Mutating an antibody Fv against a Rummeliibacillus ubiquitin-like protein

The target was a ubiquitin-like domain-containing protein from Rummeliibacillus, possibly just one domain of it. The site consisted mostly of loops and helices, with a few hydrophobic side chains among many charged ones.

Target sequence: MNHKRVTIDFMQSGGGNYDIAISQKMTVKQLLQSLAASLHTSIDLNSVIKLPLKQKTMMPEDRFMDYSISNGELLVVYSEQDKKGES

Starting Fv: VH: EVQLVESGGGLVQPGGSLRLSCAASGYTFRHYSMHWVRQAPGKGLEWVGMIYPSWGNTRFNPNFKDRFTISADTSKNTAYLQMNSLRAEDTAVYYCATIIGNVDALDYWGQGTLVTVSS VL: DIQMTQSPSSLSASVGDRVTITCKSSQSIDDDDDDDDPIAWYQQKPGKAPKLLIYWASSLQSGVPSRFSGSGSGTDFTLTISSLQPEDFATYYCQQKTAGLITFGQGTKVEIK

Folding the sequences together gives this model.
Amino acid sequence: MNHKRVTIDFMQSGGGNYDIAISQKMTVKQLLQSLAASLHTSIDLNSVIKLPLKQKTMMPEDRFMDYSISNGELLVVYSEQDKKGES
Amino acid sequence: EVQLVESGGGLVQPGGSLRLSCAASGYTFRHYSMHWVRQAPGKGLEWVGMIYPSWGNTRFNPNFKDRFTISADTSKNTAYLQMNSLRAEDTAVYYCATIIGNVDALDYWGQGTLVTVSS
Amino acid sequence: DIQMTQSPSSLSASVGDRVTITCKSSQSIDDDDDDDDPIAWYQQKPGKAPKLLIYWASSLQSGVPSRFSGSGSGTDFTLTISSLQPEDFATYYCQQKTAGLITFGQGTKVEIK
């Protein structure tokens, strides 16, 4: 099974962070859909994921397998609302 | 019903410029990528590039990124392909297409608009 | 850059024949064996836009007849038409998507006697 253990960070939107396992075949949007379901919360599915350790940004349709994700990777969720708040 | 309608094709001289439009309806335009794909007469499909309308990010086939730009106007549900320094080999039908489902593939296509670059 | 090479470039077959088209990528598309690689297959008839048939290498798009199927992993992918019908006269394209970049195969023209 080609999974990686990562930390998902919602601190920009005032949420917490979570240590999870992700499939590398998932898209950003698919991961966020899965998280919304398992956390029983609303998540902006058009959000992007910033990879600070790699200095890259994943768009909603990007797959994790294309970004060389390592175990221990930090995934920072960044929504359009977060973008507007940075005026 | 998802619909994509290209427009703006026509005859243009070498070295000229042309802007194509892709008007989208029947889905939330700003939330899904929009792609441009071209097909020269009698030839195969060639991906030109794409835009994420809400974020403004673009990606291009390296063959086009110096001469072509892609933009979107989310208030008009329209994507654009700006083509500059046109050459005869740019003669093609230009399609817009999108990825809406969790299918990771171009599941909706427009009808295409013909661009002819000729003196 | 990932390149996609289709074979054959054209073929002729009779109604009812089993037709197989292959697509080979210049690099491996994923790192496991399952049939959900980001490979798509399209059908295009003259004067029309392409139509999505297969996504994720093996998943059938809604509204596409079940005689169409896809398989493969790594570098080798196939589209199969189990019993060719007259309306299947068309050109078929494979497509990969890696890191948000799309590459099409050069196409396979299927001619029906």

All structures and binding effects here, however believable, were computed rather than measured. Numbering runs sequentially along each chain and follows no antibody scheme. Binder residues are labelled heavy or light, and unlabelled ones belong to the target.

At the start, heavy W55 lay against V48, M59 and Y78, heavy Y52 covered M59 and E61, and the aspartates of light CDR1 gathered around K25. Each design was made from the best design so far.

1. With heavy S33R + heavy N102E, binding was expected to fall far below that of the starting design. Heavy S33 had hydrogen-bonded to E61 through both backbone and side chain, and heavy N102 had touched Q30 and bonded to Q33. The mutant could not be placed reliably on the target. Arginine may have been too bulky for the serine's spot, but neither mutation was tested alone.

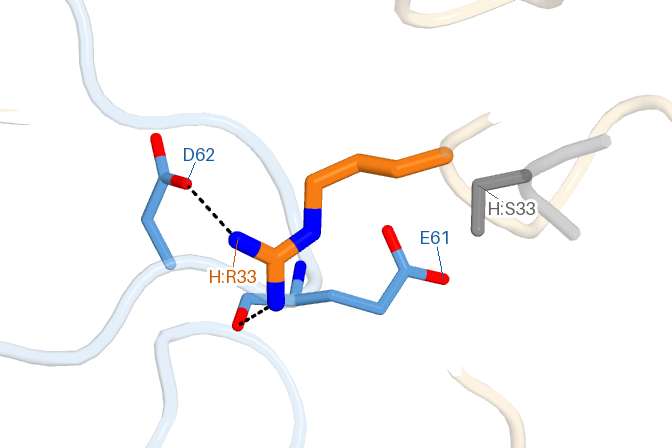
Heavy S33R near E61 and D62, with the old side chain gray, the new one orange and target residues blue. Throughout, dashed lines are the polar contacts of just the one model drawn; the discussion ignores those that don't recur across predictions.

2. The binder bearing heavy S54T + heavy D104S was predicted to underperform the starting design. Heavy T54 rested on E80 in place of the serine's hydrogen bond to N46, while heavy S104 lost the aspartate's faint contact with E61 and R63. Gains elsewhere, including a bond from heavy H31 to N46, apparently did not compensate.

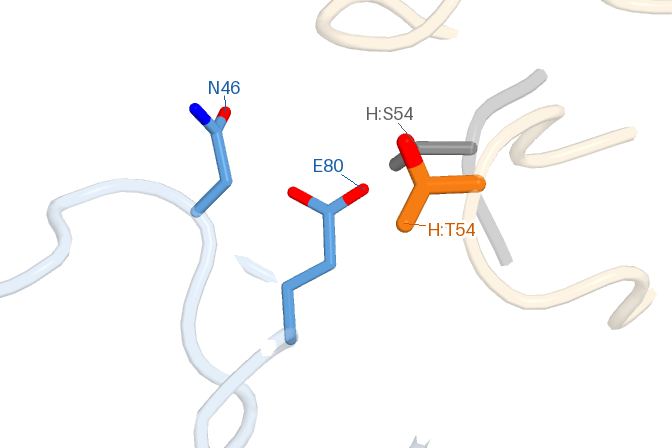
Heavy S54T with target N46 and E80.

3. Carrying heavy L106V + light L101S, the binder was modelled to bind much like the starting design. Neither position held a steady target contact before or after, which may explain the tolerance. Hydrogen bonds appeared elsewhere, to N2 and the E61 backbone, without evident benefit, and the pair was not kept.

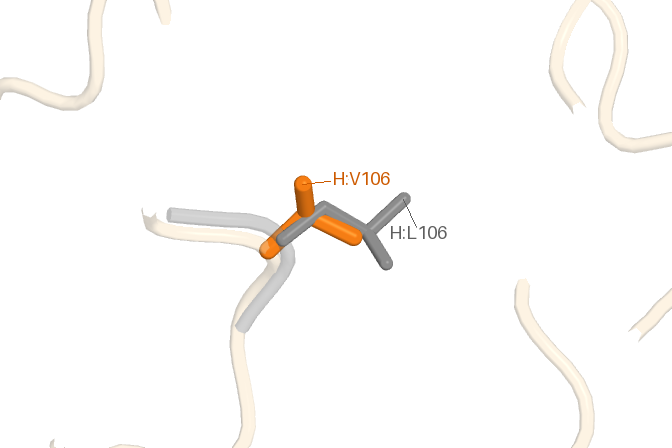
Heavy L106V, with no target residue near enough to draw.

4. Relative to the starting design, light D31N + light K97H made the predicted interaction neither stronger nor weaker. Light position 31 stayed off the target, and light position 97 merely went from grazing E61 to grazing R63. Little was gained or lost, and the starting design remained the base.

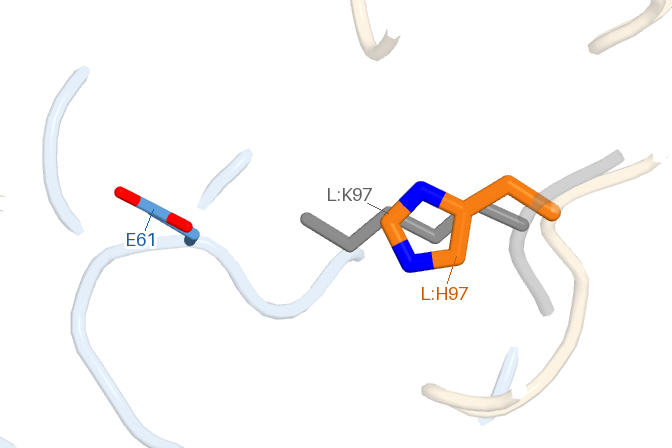
Light K97H with target E61.

5. Heavy Y52R + light D31S made for a far worse predicted binder. Heavy Y52 had packed against M59 and E61, whereas light D31 had no steady partner, so losing the aromatic ring was the likelier cause. No trustworthy bound arrangement emerged to confirm this.

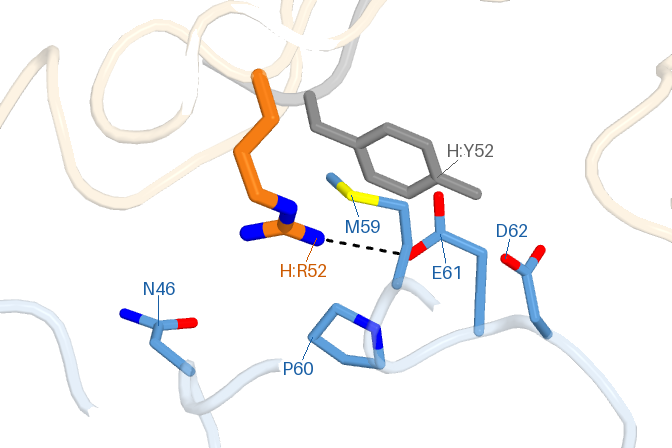
Heavy Y52R among target N46, M59, P60, E61 and D62.

6. With heavy R59I + heavy D104Y, binding was expected to decrease relative to the starting design. Heavy Y104 reached T27 and R63 and hydrogen-bonded to D66, but isoleucine could not replace the salt bridge from heavy R59 to D62. That lost charge pair plausibly outweighed the new packing.

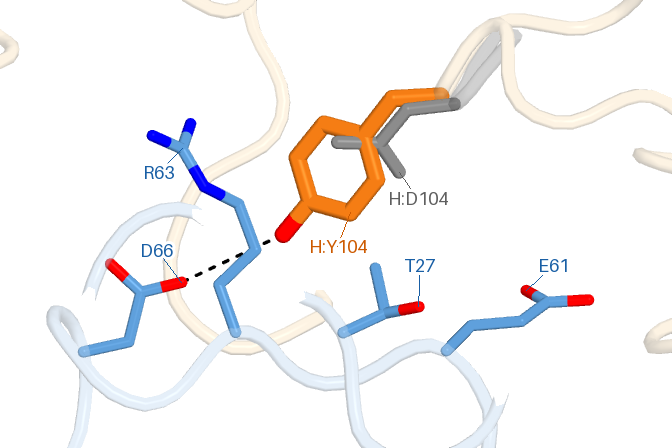
Heavy D104Y with target T27, E61, R63 and D66.

7. The binder bearing heavy R59P + heavy D104Y underperformed the starting design in the prediction. Heavy Y104 lay against T27, E61 and R63 and bonded to the E61 backbone. The D62 bridge vanished again, as did the backbone bond from heavy S33 to E61. Both replacements suggested that heavy R59 mattered, although the shared tyrosine could not be cleared of blame.

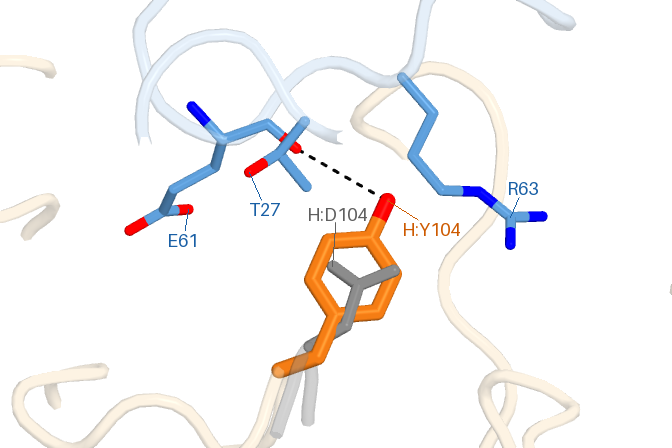
Heavy D104Y with target T27, E61 and R63.

8. Carrying light D31T + light P38M, the binder was computed to bind about as well as the starting design. Light M38 leaned on R63 as the proline had, light T31 only brushed M65, and light D36 lost its packing against K25. Methionine seemed an adequate substitute, but neither mutation was retained.

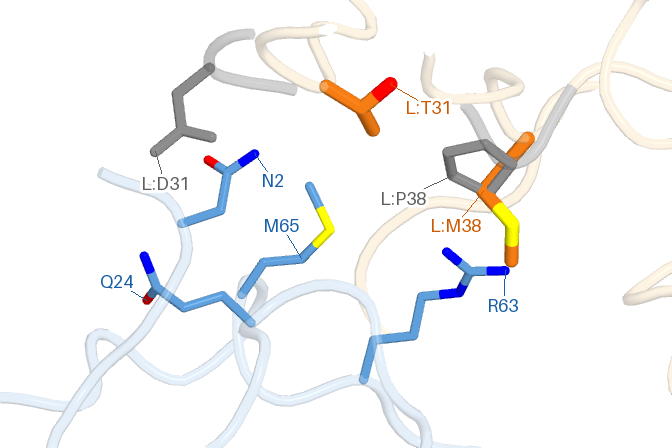
Light P38M and light D31T with target N2, Q24, R63 and M65.

9. Relative to the starting design, heavy H31R + heavy D104L made the predicted interaction stronger. Heavy R31 kept the histidine's contact with N46 and added a salt bridge to D44. Heavy L104 settled against T27, E61 and R63, where the aspartate had made little contact. Leucine probably suited the nonpolar parts of those side chains and removed a negative charge near E61. Heavy I99 also gained contact with E61, while heavy S33 lost its backbone bond there. The credit could not be divided, and both mutations were carried forward.

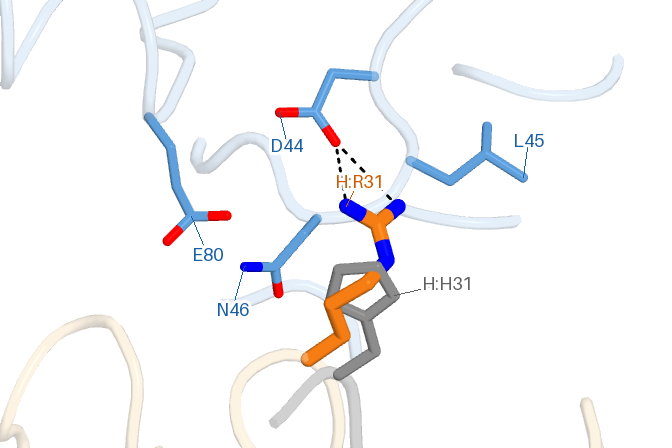
Heavy H31R with target D44, L45, N46 and E80.

10. Heavy Y52T + light D32G made for a much poorer predicted binder than the best design so far. Heavy Y52 had covered M59 and E61 and by now also hydrogen-bonded to E61, whereas the shorter threonine reached only M59. Glycine removed a salt bridge that light D32 had formed with K25. Either loss could have hurt.

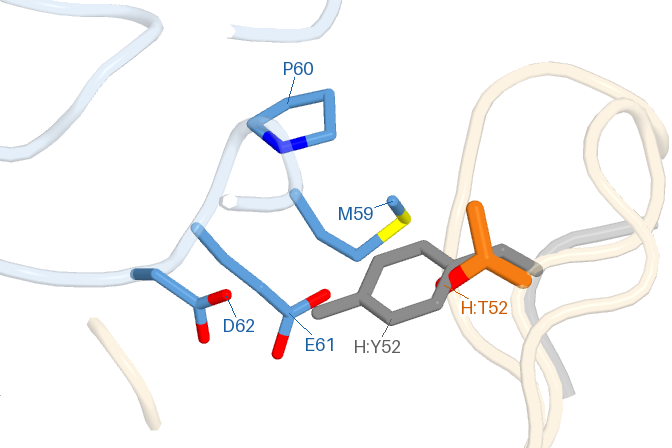
Heavy Y52T with target M59, P60, E61 and D62.

11. With heavy S54Y + heavy N102D, binding was expected to increase over the best design so far. Heavy Y54 gave up the serine's bond to N46 and lay against E80 and K83, whose long side chains can support a ring. Heavy position 102 went from a hydrogen bond with Q33 to a salt bridge with K29. Broader packing, charge pairing or both may have helped, and the two mutations were kept.

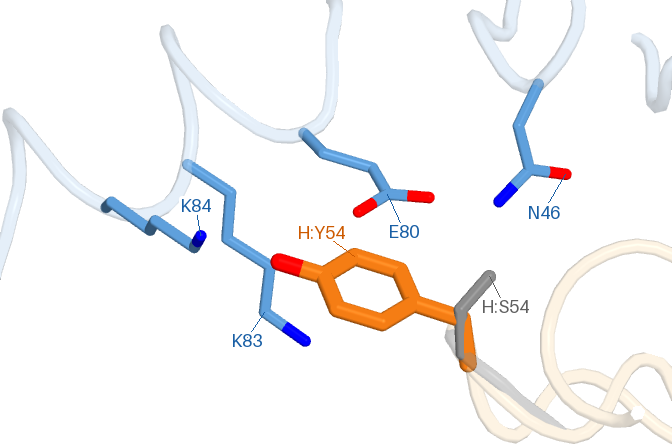
Heavy S54Y with target N46, E80, K83 and K84.

12. The binder bearing heavy L106F + light K97R was predicted to outperform the best design so far. Light K97 had by then formed a salt bridge with E61. Arginine preserved it and added packing, perhaps through its broad, flat tip, though heavy Y52 lost its hydrogen bond to E61. Heavy position 106 still made no steady target contact, but an indirect contribution could not be excluded. Both mutations went forward.

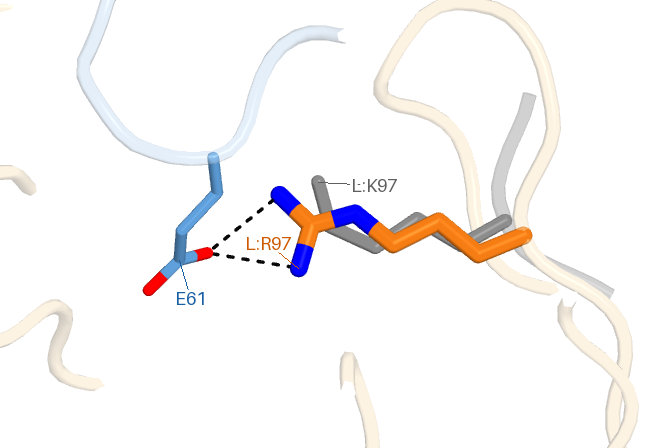
Light K97R with target E61.

13. Carrying heavy R31P + heavy I99F, the binder was modelled to bind far worse than the best design so far. Heavy R31 had rested on N46, while proline only skimmed N46 and K29. Heavy F99 met E61 more fully than isoleucine had, and some new hydrogen bonds formed. However, packing was lost between heavy Y54 and K83, heavy L104 and T27, and light R97 and E61. The rigid proline or the bulky ring may have shifted the loops.

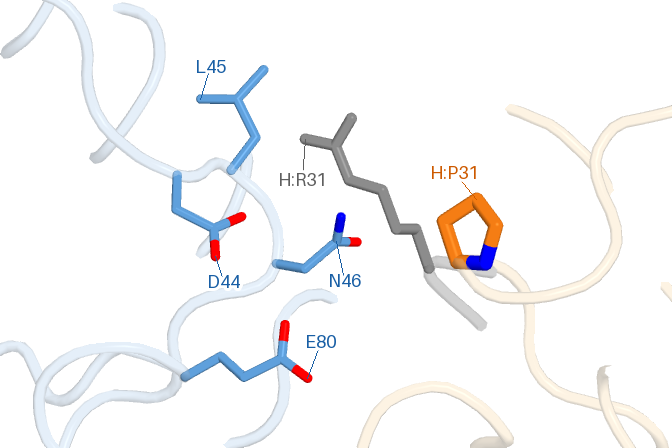
Heavy R31P with target D44, L45, N46 and E80.

14. Relative to the best design so far, heavy Y52Q + light D32L made the computed interaction much weaker. Heavy Q52 bonded to N46 and still touched M59, but lost the ring's coverage of P60 and E61. Light L32 lay against N2 and K25 without the aspartate's salt bridge. The new contacts apparently could not replace the old ones.

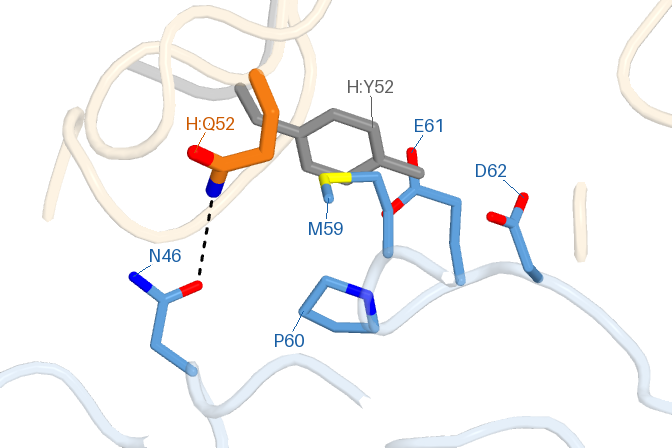
Heavy Y52Q among target N46, M59, P60, E61 and D62.

15. Heavy Y52R + light R97T made for a far worse predicted binder than the best design so far. Heavy R52 kept the tyrosine's packing partners, bonded to N46 and formed a salt bridge with E61, so its own contacts did not explain the drop. Light T97, however, lost the arginine's bridge and packing with E61, and heavy S33 lost its hydrogen bond there. The placement of E61's partners may have mattered more than simply having a positive charge nearby.

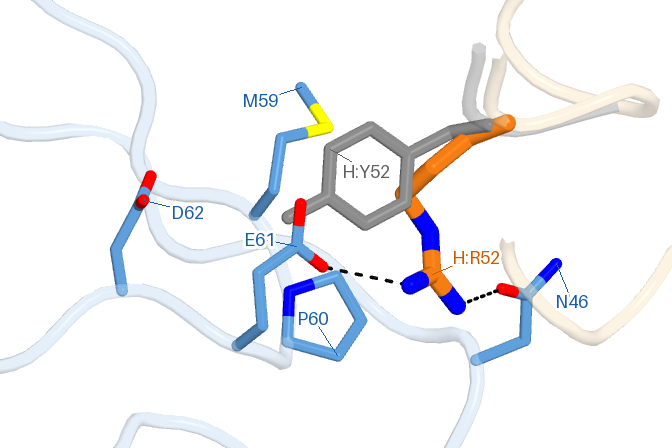
Heavy Y52R with target N46, M59, P60, E61 and D62.

The best overall was design 12, predicted to bind far better than the start. It carried heavy H31R + S54Y + N102D + D104L + L106F, together with light K97R.

Final Fv: VH: EVQLVESGGGLVQPGGSLRLSCAASGYTFRRYSMHWVRQAPGKGLEWVGMIYPYWGNTRFNPNFKDRFTISADTSKNTAYLQMNSLRAEDTAVYYCATIIGDVLAFDYWGQGTLVTVSS VL: DIQMTQSPSSLSASVGDRVTITCKSSQSIDDDDDDDDPIAWYQQKPGKAPKLLIYWASSLQSGVPSRFSGSGSGTDFTLTISSLQPEDFATYYCQQRTAGLITFGQGTKVEIK

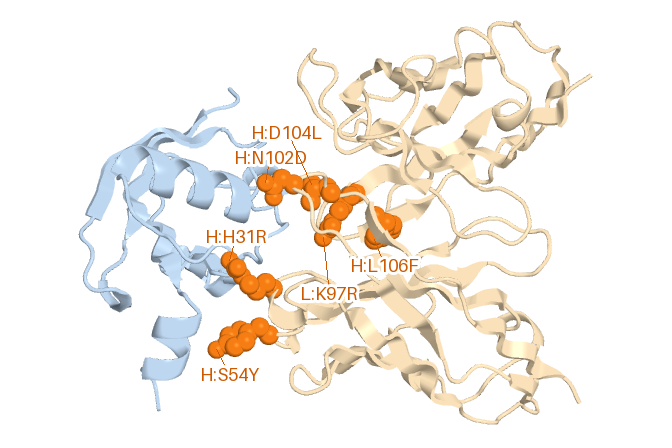
The final complex, with the target pale blue, the binder pale orange and side chains that differ from the start as orange spheres.

For this target, the predictions favored an aromatic heavy CDR2: heavy Y52 over M59, P60 and E61, heavy Y54 against E80 and K83, and the never-mutated heavy W55 on V48, M59 and Y78. Around E61, they favored a small hydrogen-bonding residue at heavy 33, leucine at heavy 104 and arginine at light 97. Arginine also suited heavy 31, beside N46, although its D44 bridge did not persist. Complementary charges completed the interface, pairing heavy R30 with E80, heavy R59 with D62, heavy D102 with K29 and the light CDR1 aspartates with K25.

Because the mutations came in pairs, these single-position preferences remain inferences. The predictions argued most consistently against replacing heavy Y52. They also disfavored designs that removed the bridges from heavy R59 or light D32, put proline at heavy 31, or added bulk at heavy 33 or 99, and extra contacts alone were no guarantee of better predicted binding.